Scientist: The target is the peptidoglycan L-alanyl-D-glutamate endopeptidase CwlK.

Target sequence: MDKVTQDRIKLLHPKVRDEVSKIVNEANNLLTKHSQIRIVQGLRTIEEQNDLYAQGRTKQGKKVTNAKGGSSFHNYGLAVDFCLLIDDKEISWNMAKDYDEDGKADWTEVVEVFKKYGWEWGGNWSSIKDYPHFQKTFGYTWQKLLDKYNKSDFISGTKYVNI

Starting binder sequence: QKEREELITQLYNVIKRLLGEDANDEKKKIALELAKKIVEAVEKGDEDALQKAMNELFKKFPDMDLGEVYRVVQAMKSQ

The two are predicted to dock like this:
């Protein structure tokens, strides 16, 4: 597991850190030497999310998200986005490529491991698909998580909501 | 042309923000150059050029949140 991925896992919600580490290690064992998971985004704070939301609204440019701060599971450390890291030198979002030459696209192998651990895949969404995205909701809606956040219902000493 | 320059400015501002407030002029120049390459690749539908430009970003800034850059690029492609 690369250092950047390790550091990003440490910032996830405490309830999922060990599981995501297991998922990444298991998927990397399937992907062999040439490719591995790179977590490109884990926790995105509500403040960071609001900054993204402002693009194409109160800030110049095109809209990049319809999610306000608090409406993304990334805001609670309960979502990850990934890409493939190839030979420690290159990144890829190529969903069809079989970098490890095992007859199966590497992206598909990663998706299968996340789904095995009960993570929701953004590629299965019925409207806007998000193929790099996985989340584990624990049965909460983002509205419920935001309510907990606004009431300061946190794990003691942190800003992670109690779930 | 004018739309192209707006897309380049948007992507540049995203990359510049990800570099941080202490980014020097050399880093900003690289960010602008790569923003131009990425927008050109998107306009041409040239996925090989796009992947190459994203990897130049990765090599120059290996700790950058490339997921955010990827999301902006996908928004541009849907137009």

Colleague: All the structures and binding effects here are model predictions, not experimental findings.

Scientist: Take Gln10Phe/Tyr70Trp. The binder's Gln10 lies against target Gly61 and hydrogen-bonds to the Lys62 backbone, while its Tyr70 rests on target Trp93 and Pro132. Which way, if any, does binding move?

Colleague: It is predicted to stay put, so the starting design remains the parent. Phe10 trades the old contacts for packing on target Arg57, and Trp70 keeps Trp93 but leaves Pro132. Gains and losses may cancel.

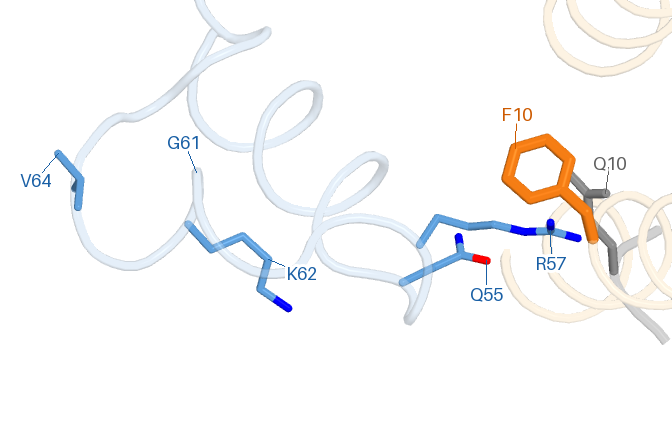
Gln10Phe with target Gln55, Arg57, Gly61, Lys62 and Val64, showing the old side chain in gray, the new one in orange and target residues in blue. In every panel, a dashed line is a polar contact in that particular model; the text goes by what most predictions agree on, which may be fewer bonds.

Scientist: Asp65, in the binder's loop before helix 4, sits against target Gln41. Is Asp65Arg a downgrade?

Colleague: No, a predicted upgrade, and it becomes the parent. Arg65 forms a salt bridge with target Glu48, and the backbone of binder Met64 gains a hydrogen bond to target Arg8. A negative charge near Glu48 was probably unfavorable.

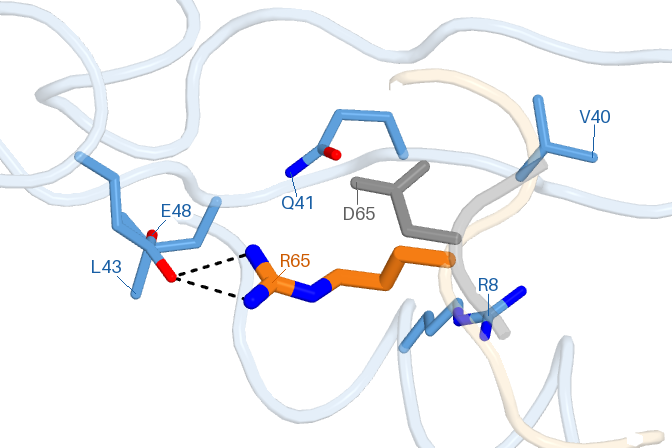
Asp65Arg with target Arg8, Val40, Gln41, Leu43 and Glu48.

Scientist: In helix 4, Leu66 grazes target Val40, Ile91 and Trp93, and Ala75 meets target Val64. Does Leu66Trp/Ala75Trp undermine what the parent does well?

Colleague: Yes, predicted binding falls, and we keep the parent. Trp66 packs on all those neighbors and makes a backbone hydrogen bond with Val40, while Trp75 turns to target Lys62. Binder Gln10 loses a hydrogen bond to target Gln55, so the bulky rings may shift the fit.

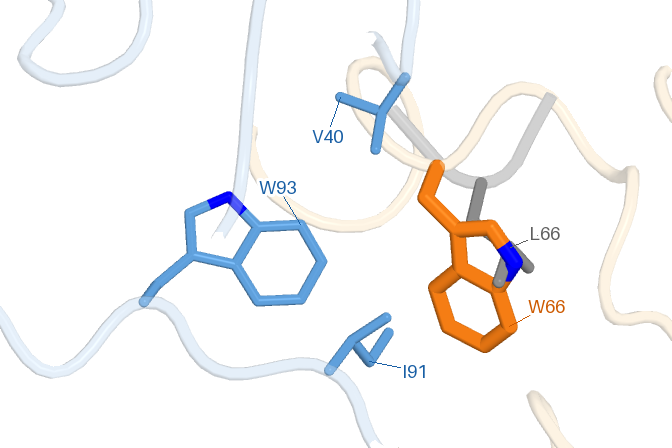
Leu66Trp with target Val40, Ile91 and Trp93.

Scientist: Suppose we introduce Pro62Phe/Met64Glu in the binder's loop. Pro62 brushes target Val4 and Arg38, and Met64 has that backbone bond to Arg8. What happens?

Colleague: Predicted binding drops sharply, and the variant is set aside. The model cannot place it with confidence, so there are no new contacts to interpret. Either mutation might disturb the loop's shape.

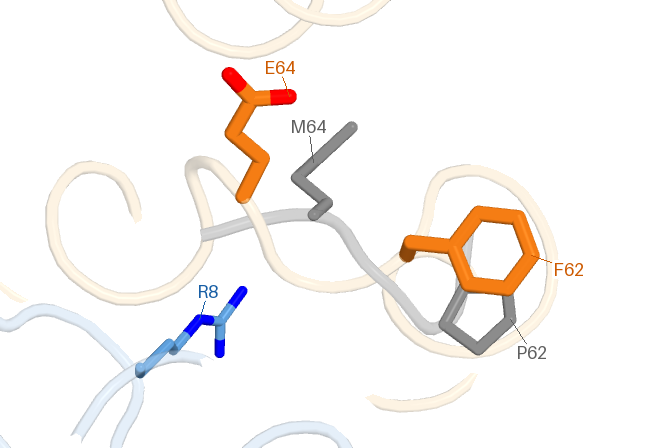
Pro62Phe and Met64Glu with target Arg8.

Scientist: True or false: with Arg65Met, which replaces the salt-bridge partner of target Glu48, the binder no longer matches the parent.

Colleague: False; it is predicted to bind about as well, and Arg65 stays. Met65 packs against target Arg8, Val40 and Gln41 instead. The salt bridge therefore looks replaceable. What arginine and methionine share is a long, flexible side chain without aspartate's negative charge.

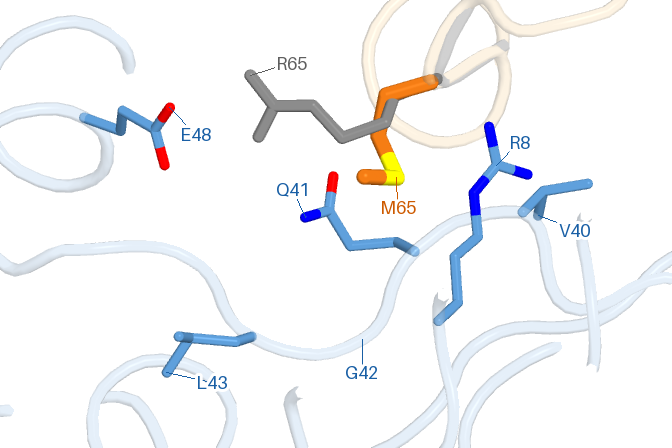
Arg65Met with target Arg8, Val40, Gln41, Gly42, Leu43 and Glu48.

Scientist: Asn55, in helix 3, touches target Glu90 and hydrogen-bonds to the Ile91 backbone, while Met64 bonds to target Arg8. Is Asn55Leu/Met64Glu stronger or weaker than the parent?

Colleague: Far weaker in the prediction, with no reliable docking arrangement, so it is dropped. Leucine cannot make asparagine's side-chain hydrogen bond. Met64Glu is also common to both variants that lose their placement, which makes it a suspect, though it is not isolated.

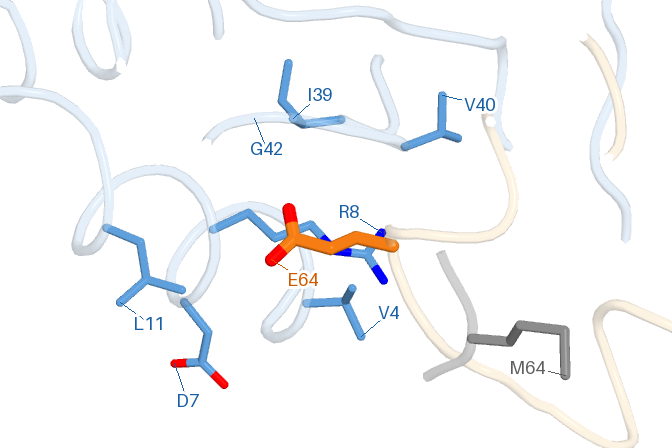
Met64Glu, with the variant laid onto the earlier design's pose, beside target Val4, Asp7, Arg8, Leu11, Ile39, Val40 and Gly42.

Scientist: Where does Glu68Thr/Tyr70Glu move binding? Glu68 leans on target Leu52, and Tyr70 on target Trp93 and Pro132.

Colleague: In neither direction, the model says, so the parent stands. Thr68 keeps Leu52 and adds a hydrogen bond to target Gln41. Glu70 still reaches Trp93, though not Pro132, suggesting that an aromatic ring is not essential there.

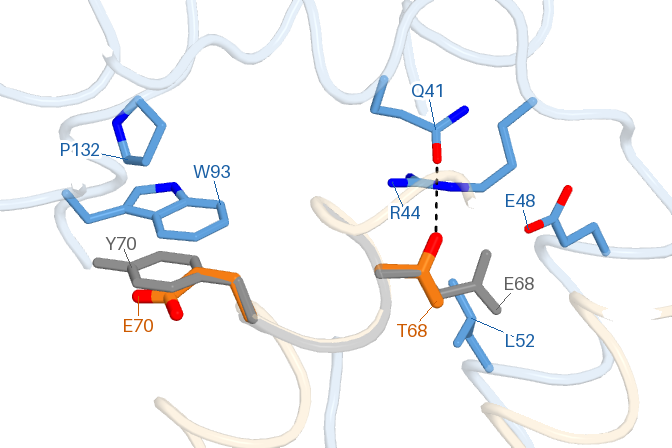
Glu68Thr and Tyr70Glu with target Gln41, Arg44, Glu48, Leu52, Trp93 and Pro132.

Scientist: Should Glu6Met/Tyr70His count as a downgrade? Glu6, in helix 1, contacts target Gln60, and Tyr70 still lies on Trp93 and Pro132.

Colleague: No, it is a computed upgrade, and both mutations carry forward. Met6 covers target Gln60 and Gly61, while His70 retains Trp93. Methionine's nonpolar chain may lie better along that target loop, but the credit belongs to the pair.

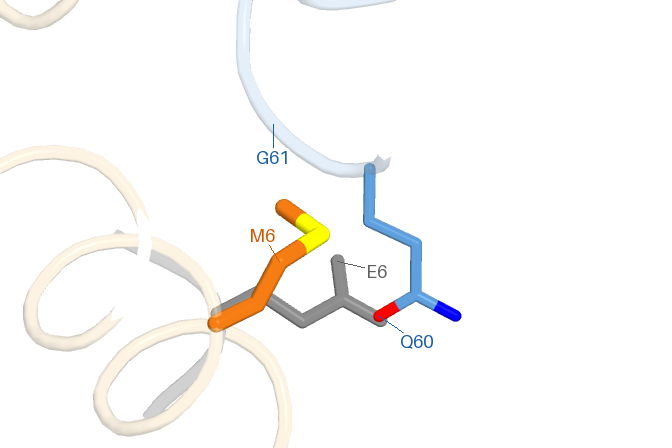
Glu6Met with target Gln60 and Gly61.

Scientist: Does Met64Gln/Leu66Ala undermine the parent? Those are the residues with the backbone bond to target Arg8 and the light contact with Val40, Ile91 and Trp93.

Colleague: Yes, severely in the prediction, so neither is kept. Gln64 only skims Arg8, and Ala66 touches just Val40. Binder Phe58 also comes away from target Leu85, Lys89 and Glu90. The two original hydrophobic side chains may help hold this region in shape.

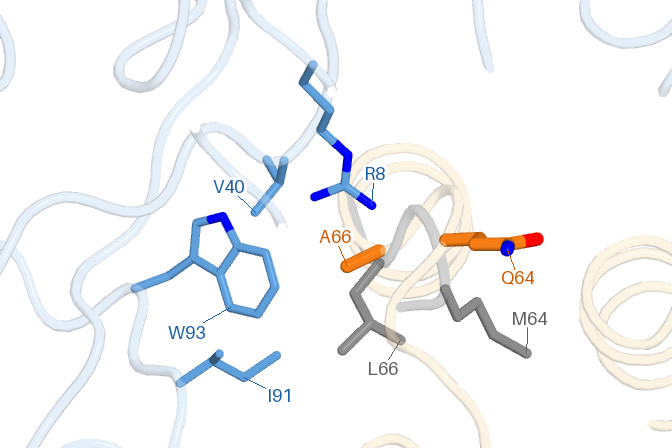
Met64Gln and Leu66Ala with target Arg8, Val40, Ile91 and Trp93.

Scientist: Phe58, in helix 3, spans target Arg38, Leu85, Lys89, Glu90 and Ile91, and Leu66 sits lightly by Val40, Ile91 and Trp93. What happens with Phe58Met/Leu66Tyr?

Colleague: Predicted binding decreases, and the parent stays. Met58 no longer reaches Arg38 or Leu85. Tyr66 packs on Val40 and Ile91 and hydrogen-bonds to Arg38, but binder Pro62 loses its backbone bond to that arginine. A broad ring at 58 may cover these target strands better than a thin chain.

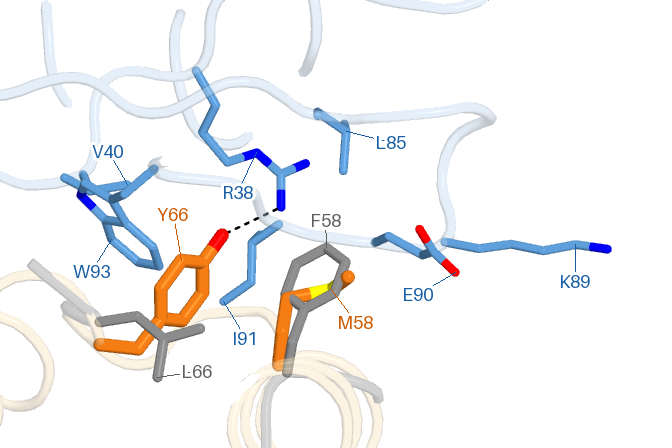
Phe58Met and Leu66Tyr with target Arg38, Val40, Leu85, Lys89, Glu90, Ile91 and Trp93.

Scientist: Binder Arg17 pairs with target Asp51. Binder Arg71 pairs with target Asp81 and Asp130, and lies near target Arg44. True or false: Arg17Lys/Arg71Leu binds less well than the parent.

Colleague: False; it is predicted to bind better, and it is the new parent. Lys17 preserves the Asp51 salt bridge, while Leu71 packs on target Val64. Relieving repulsion from Arg44 and adding a nonpolar contact may outweigh the lost aspartate pairings, although the lysine could contribute too.

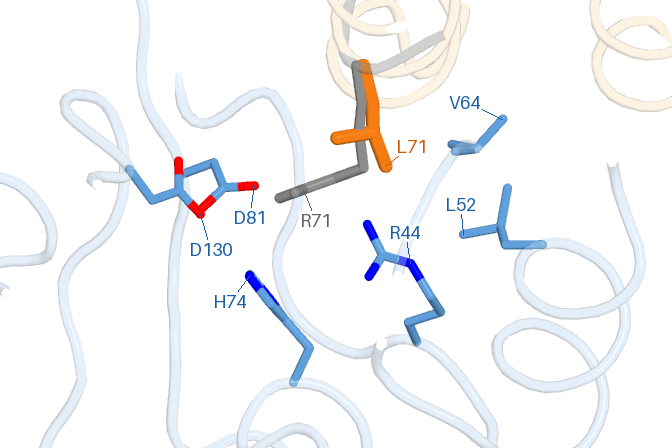
Arg71Leu with target Arg44, Leu52, Val64, His74, Asp81 and Asp130.

Scientist: Is Leu66Glu/Ala75Leu stronger or weaker? Leu66 still borders target Val40, Ile91 and Trp93, and Ala75 faces target Val64.

Colleague: Much weaker, by prediction, and it is discarded. Glu66 makes salt bridges with target Arg8 and Arg38, and Leu75 keeps Val64, but binder Phe58 again loses target Leu85, Lys89 and Glu90. Placing a charge among hydrophobic neighbors may cost more than the salt bridges repay.

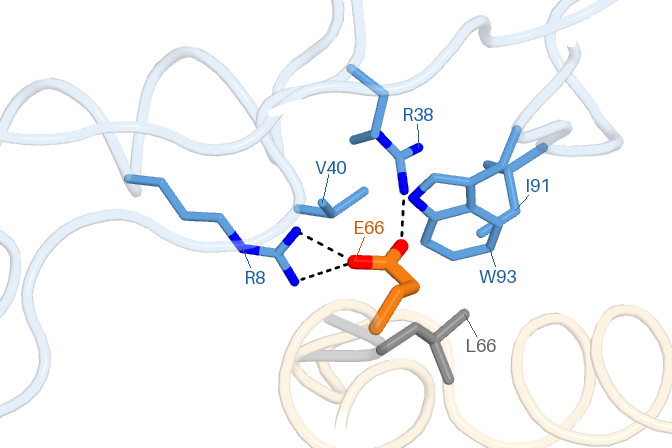
Leu66Glu with target Arg8, Arg38, Val40, Ile91 and Trp93.

Scientist: Gly67, near the start of helix 4, just reaches target Val40 and Trp93, and Ala75 rests on Val64. In what direction does Gly67Pro/Ala75Ile move binding?

Colleague: Steeply downward in the model, which finds no trustworthy placement, so the parent is unchanged. Proline removes the backbone NH and adds a ring where glycine had no side chain. Branched isoleucine might also crowd Val64. Either could be responsible.

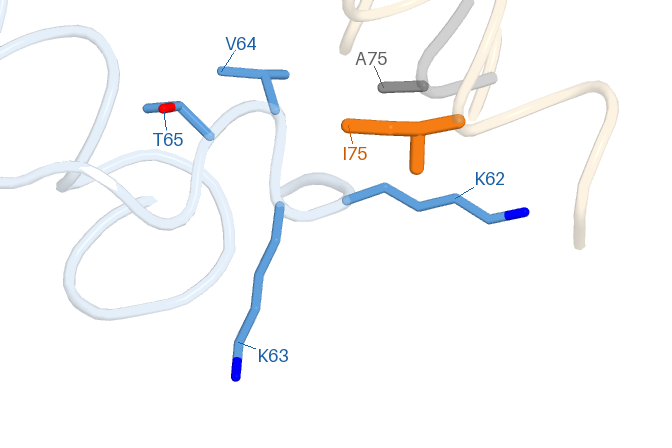
Ala75Ile with target Lys62, Lys63, Val64 and Thr65.

Scientist: Binder Glu3 forms a salt bridge with target Lys62, and His70 lies on target Trp93. Is Glu3Gln/His70Ser a downgrade?

Colleague: Yes, a predicted downgrade, and it is not kept. Neutral Gln3 hardly contacts Lys62, while Ser70 still touches Trp93. The lost charge pair is a plausible cause, though serine also offers less surface to the tryptophan.

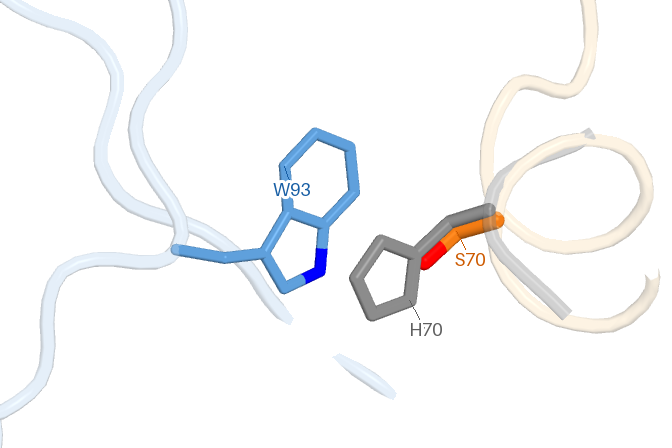
His70Ser with target Trp93.

Scientist: Ala75 contacts target Val64, and the binder's last residue, Gln79, grazes target Lys62. Does Ala75Gln/Gln79Met undermine the parent?

Colleague: Yes, it is expected to bind less well, so we leave it. Gln75 stays on Val64 and Met79 packs on Lys62, but binder Met6 loses target Gln60. Every variant enlarging Ala75 has lost ground, which hints at limited room, although each carries another mutation.

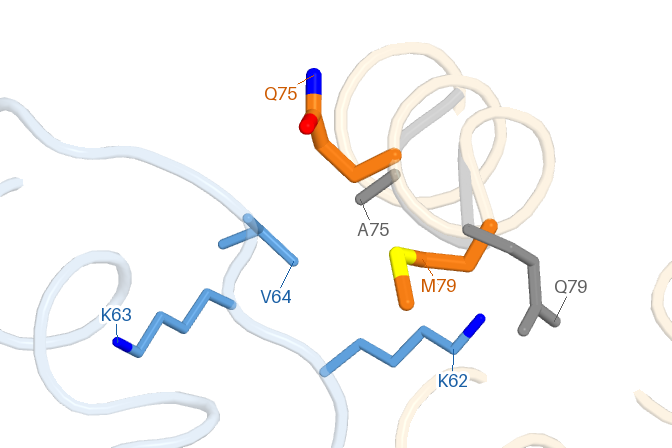
Ala75Gln and Gln79Met with target Lys62, Lys63 and Val64.

Scientist: Suppose we make Thr9Asn/Glu68Pro. Thr9 has no consistent contact with the target, and Glu68 leans on target Leu52. What happens?

Colleague: Predicted binding increases, and both mutations join the parent. Asn9 has no lasting contact either, and Pro68 only brushes target Gln41, Glu48 and Leu52. Nearby, binder Phe58 gains packing on target Arg38, Leu66 on Val40, and Arg65 hydrogen-bonds to Gln41. Proline may steady the first turn of helix 4 while removing a negative charge near Glu48, but its effect is not isolated.

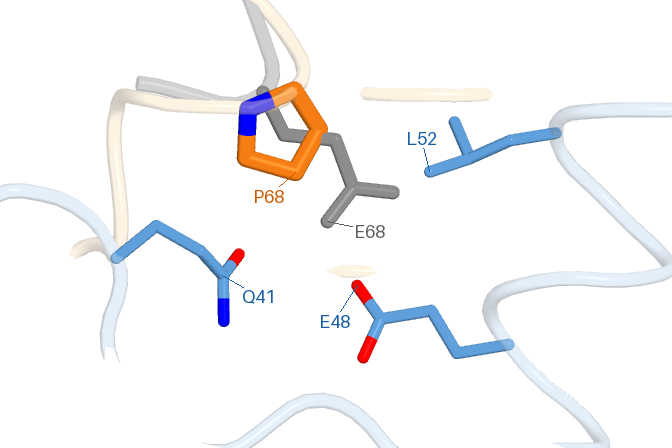
Glu68Pro with target Gln41, Glu48 and Leu52.

Scientist: Binder Ile8 makes no regular target contact, and Gln79 skims target Lys62. True or false: Ile8Val/Gln79Asn binds less well than the parent.

Colleague: False; predicted binding is about the same, and the parent stays. Neither Val8 nor Asn79 holds a contact with the target, so these conservative changes probably give up little.

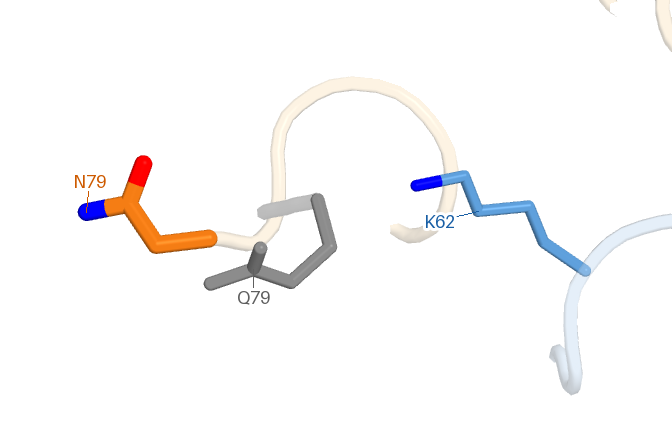
Gln79Asn with target Lys62.

Scientist: Leu71 now lightly touches target Arg44, Leu52 and Val64. Is Leu71Phe stronger or weaker?

Colleague: Weaker in the prediction, so leucine stays. Phe71 packs on target Val64 and Thr65, but binder Phe58 loses target Arg38, and Leu66 loses Val40. The larger ring may gain local contact by nudging the binder away from the target's strands.

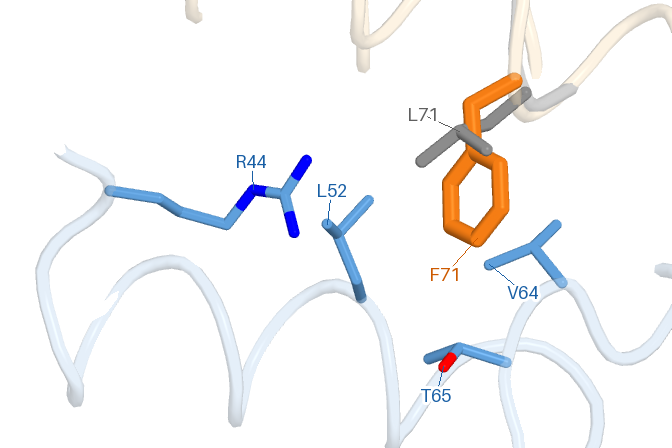
Leu71Phe with target Arg44, Leu52, Val64 and Thr65.

Scientist: Which design comes out best overall?

Colleague: The one carrying Glu6Met/Thr9Asn/Arg17Lys/Asp65Arg/Glu68Pro/Tyr70His/Arg71Leu. Its predicted binding is far better than the starting design's, and its interface is modelled with confidence.

Final binder sequence: QKEREMLINQLYNVIKKLLGEDANDEKKKIALELAKKIVEAVEKGDEDALQKAMNELFKKFPDMRLGPVHLVVQAMKSQ

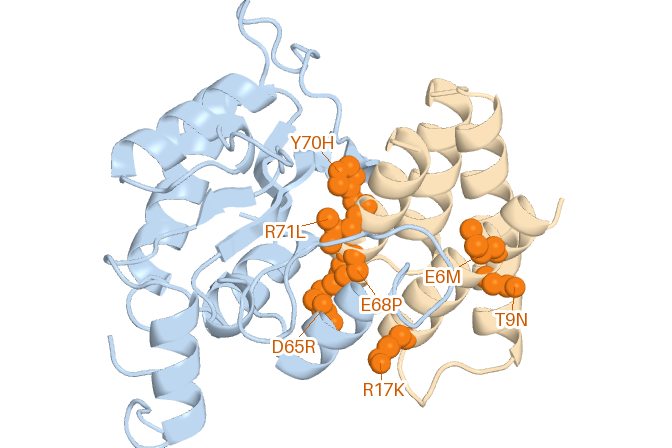
The whole final complex, with the target in pale blue, the binder in pale orange and side chains that differ from the start as orange spheres.

Scientist: So what does this target want from a binder?

Colleague: The predictions favor a close fit to its strands. Binder Phe58 lays a broad ring over target Arg38, Leu85 and Lys89 through Ile91, and Asn55 supplies an amide for the Ile91 backbone. The binder's backbone from 62 to 67 hydrogen-bonds to target Arg38, Arg8 and Val40, and the best designs keep Pro62, Met64, Leu66 and Gly67. Position 65 suits a long arginine or methionine over aspartate, and proline fits at 68. Binder Met54 and His70 meet target Trp93, with position 70 fairly tolerant.

Toward target Val64, the predictions favor modest nonpolar side chains: Leu71, Val72 and Ala75. Helix 1 offers Glu3 to target Lys62, Met6 to Gln60 and Gly61, Gln10 to Gln55 and the Lys62 backbone, and a positive charge at 17 to Asp51.

They disfavor phenylalanine at 71 and, less certainly because those mutations come in pairs, polar residues at 64, replacing Leu66, proline at 67 and anything larger at 75. Above all, avoid gaining a local contact at the expense of the fit around the binder's Phe58 and the loop that follows it.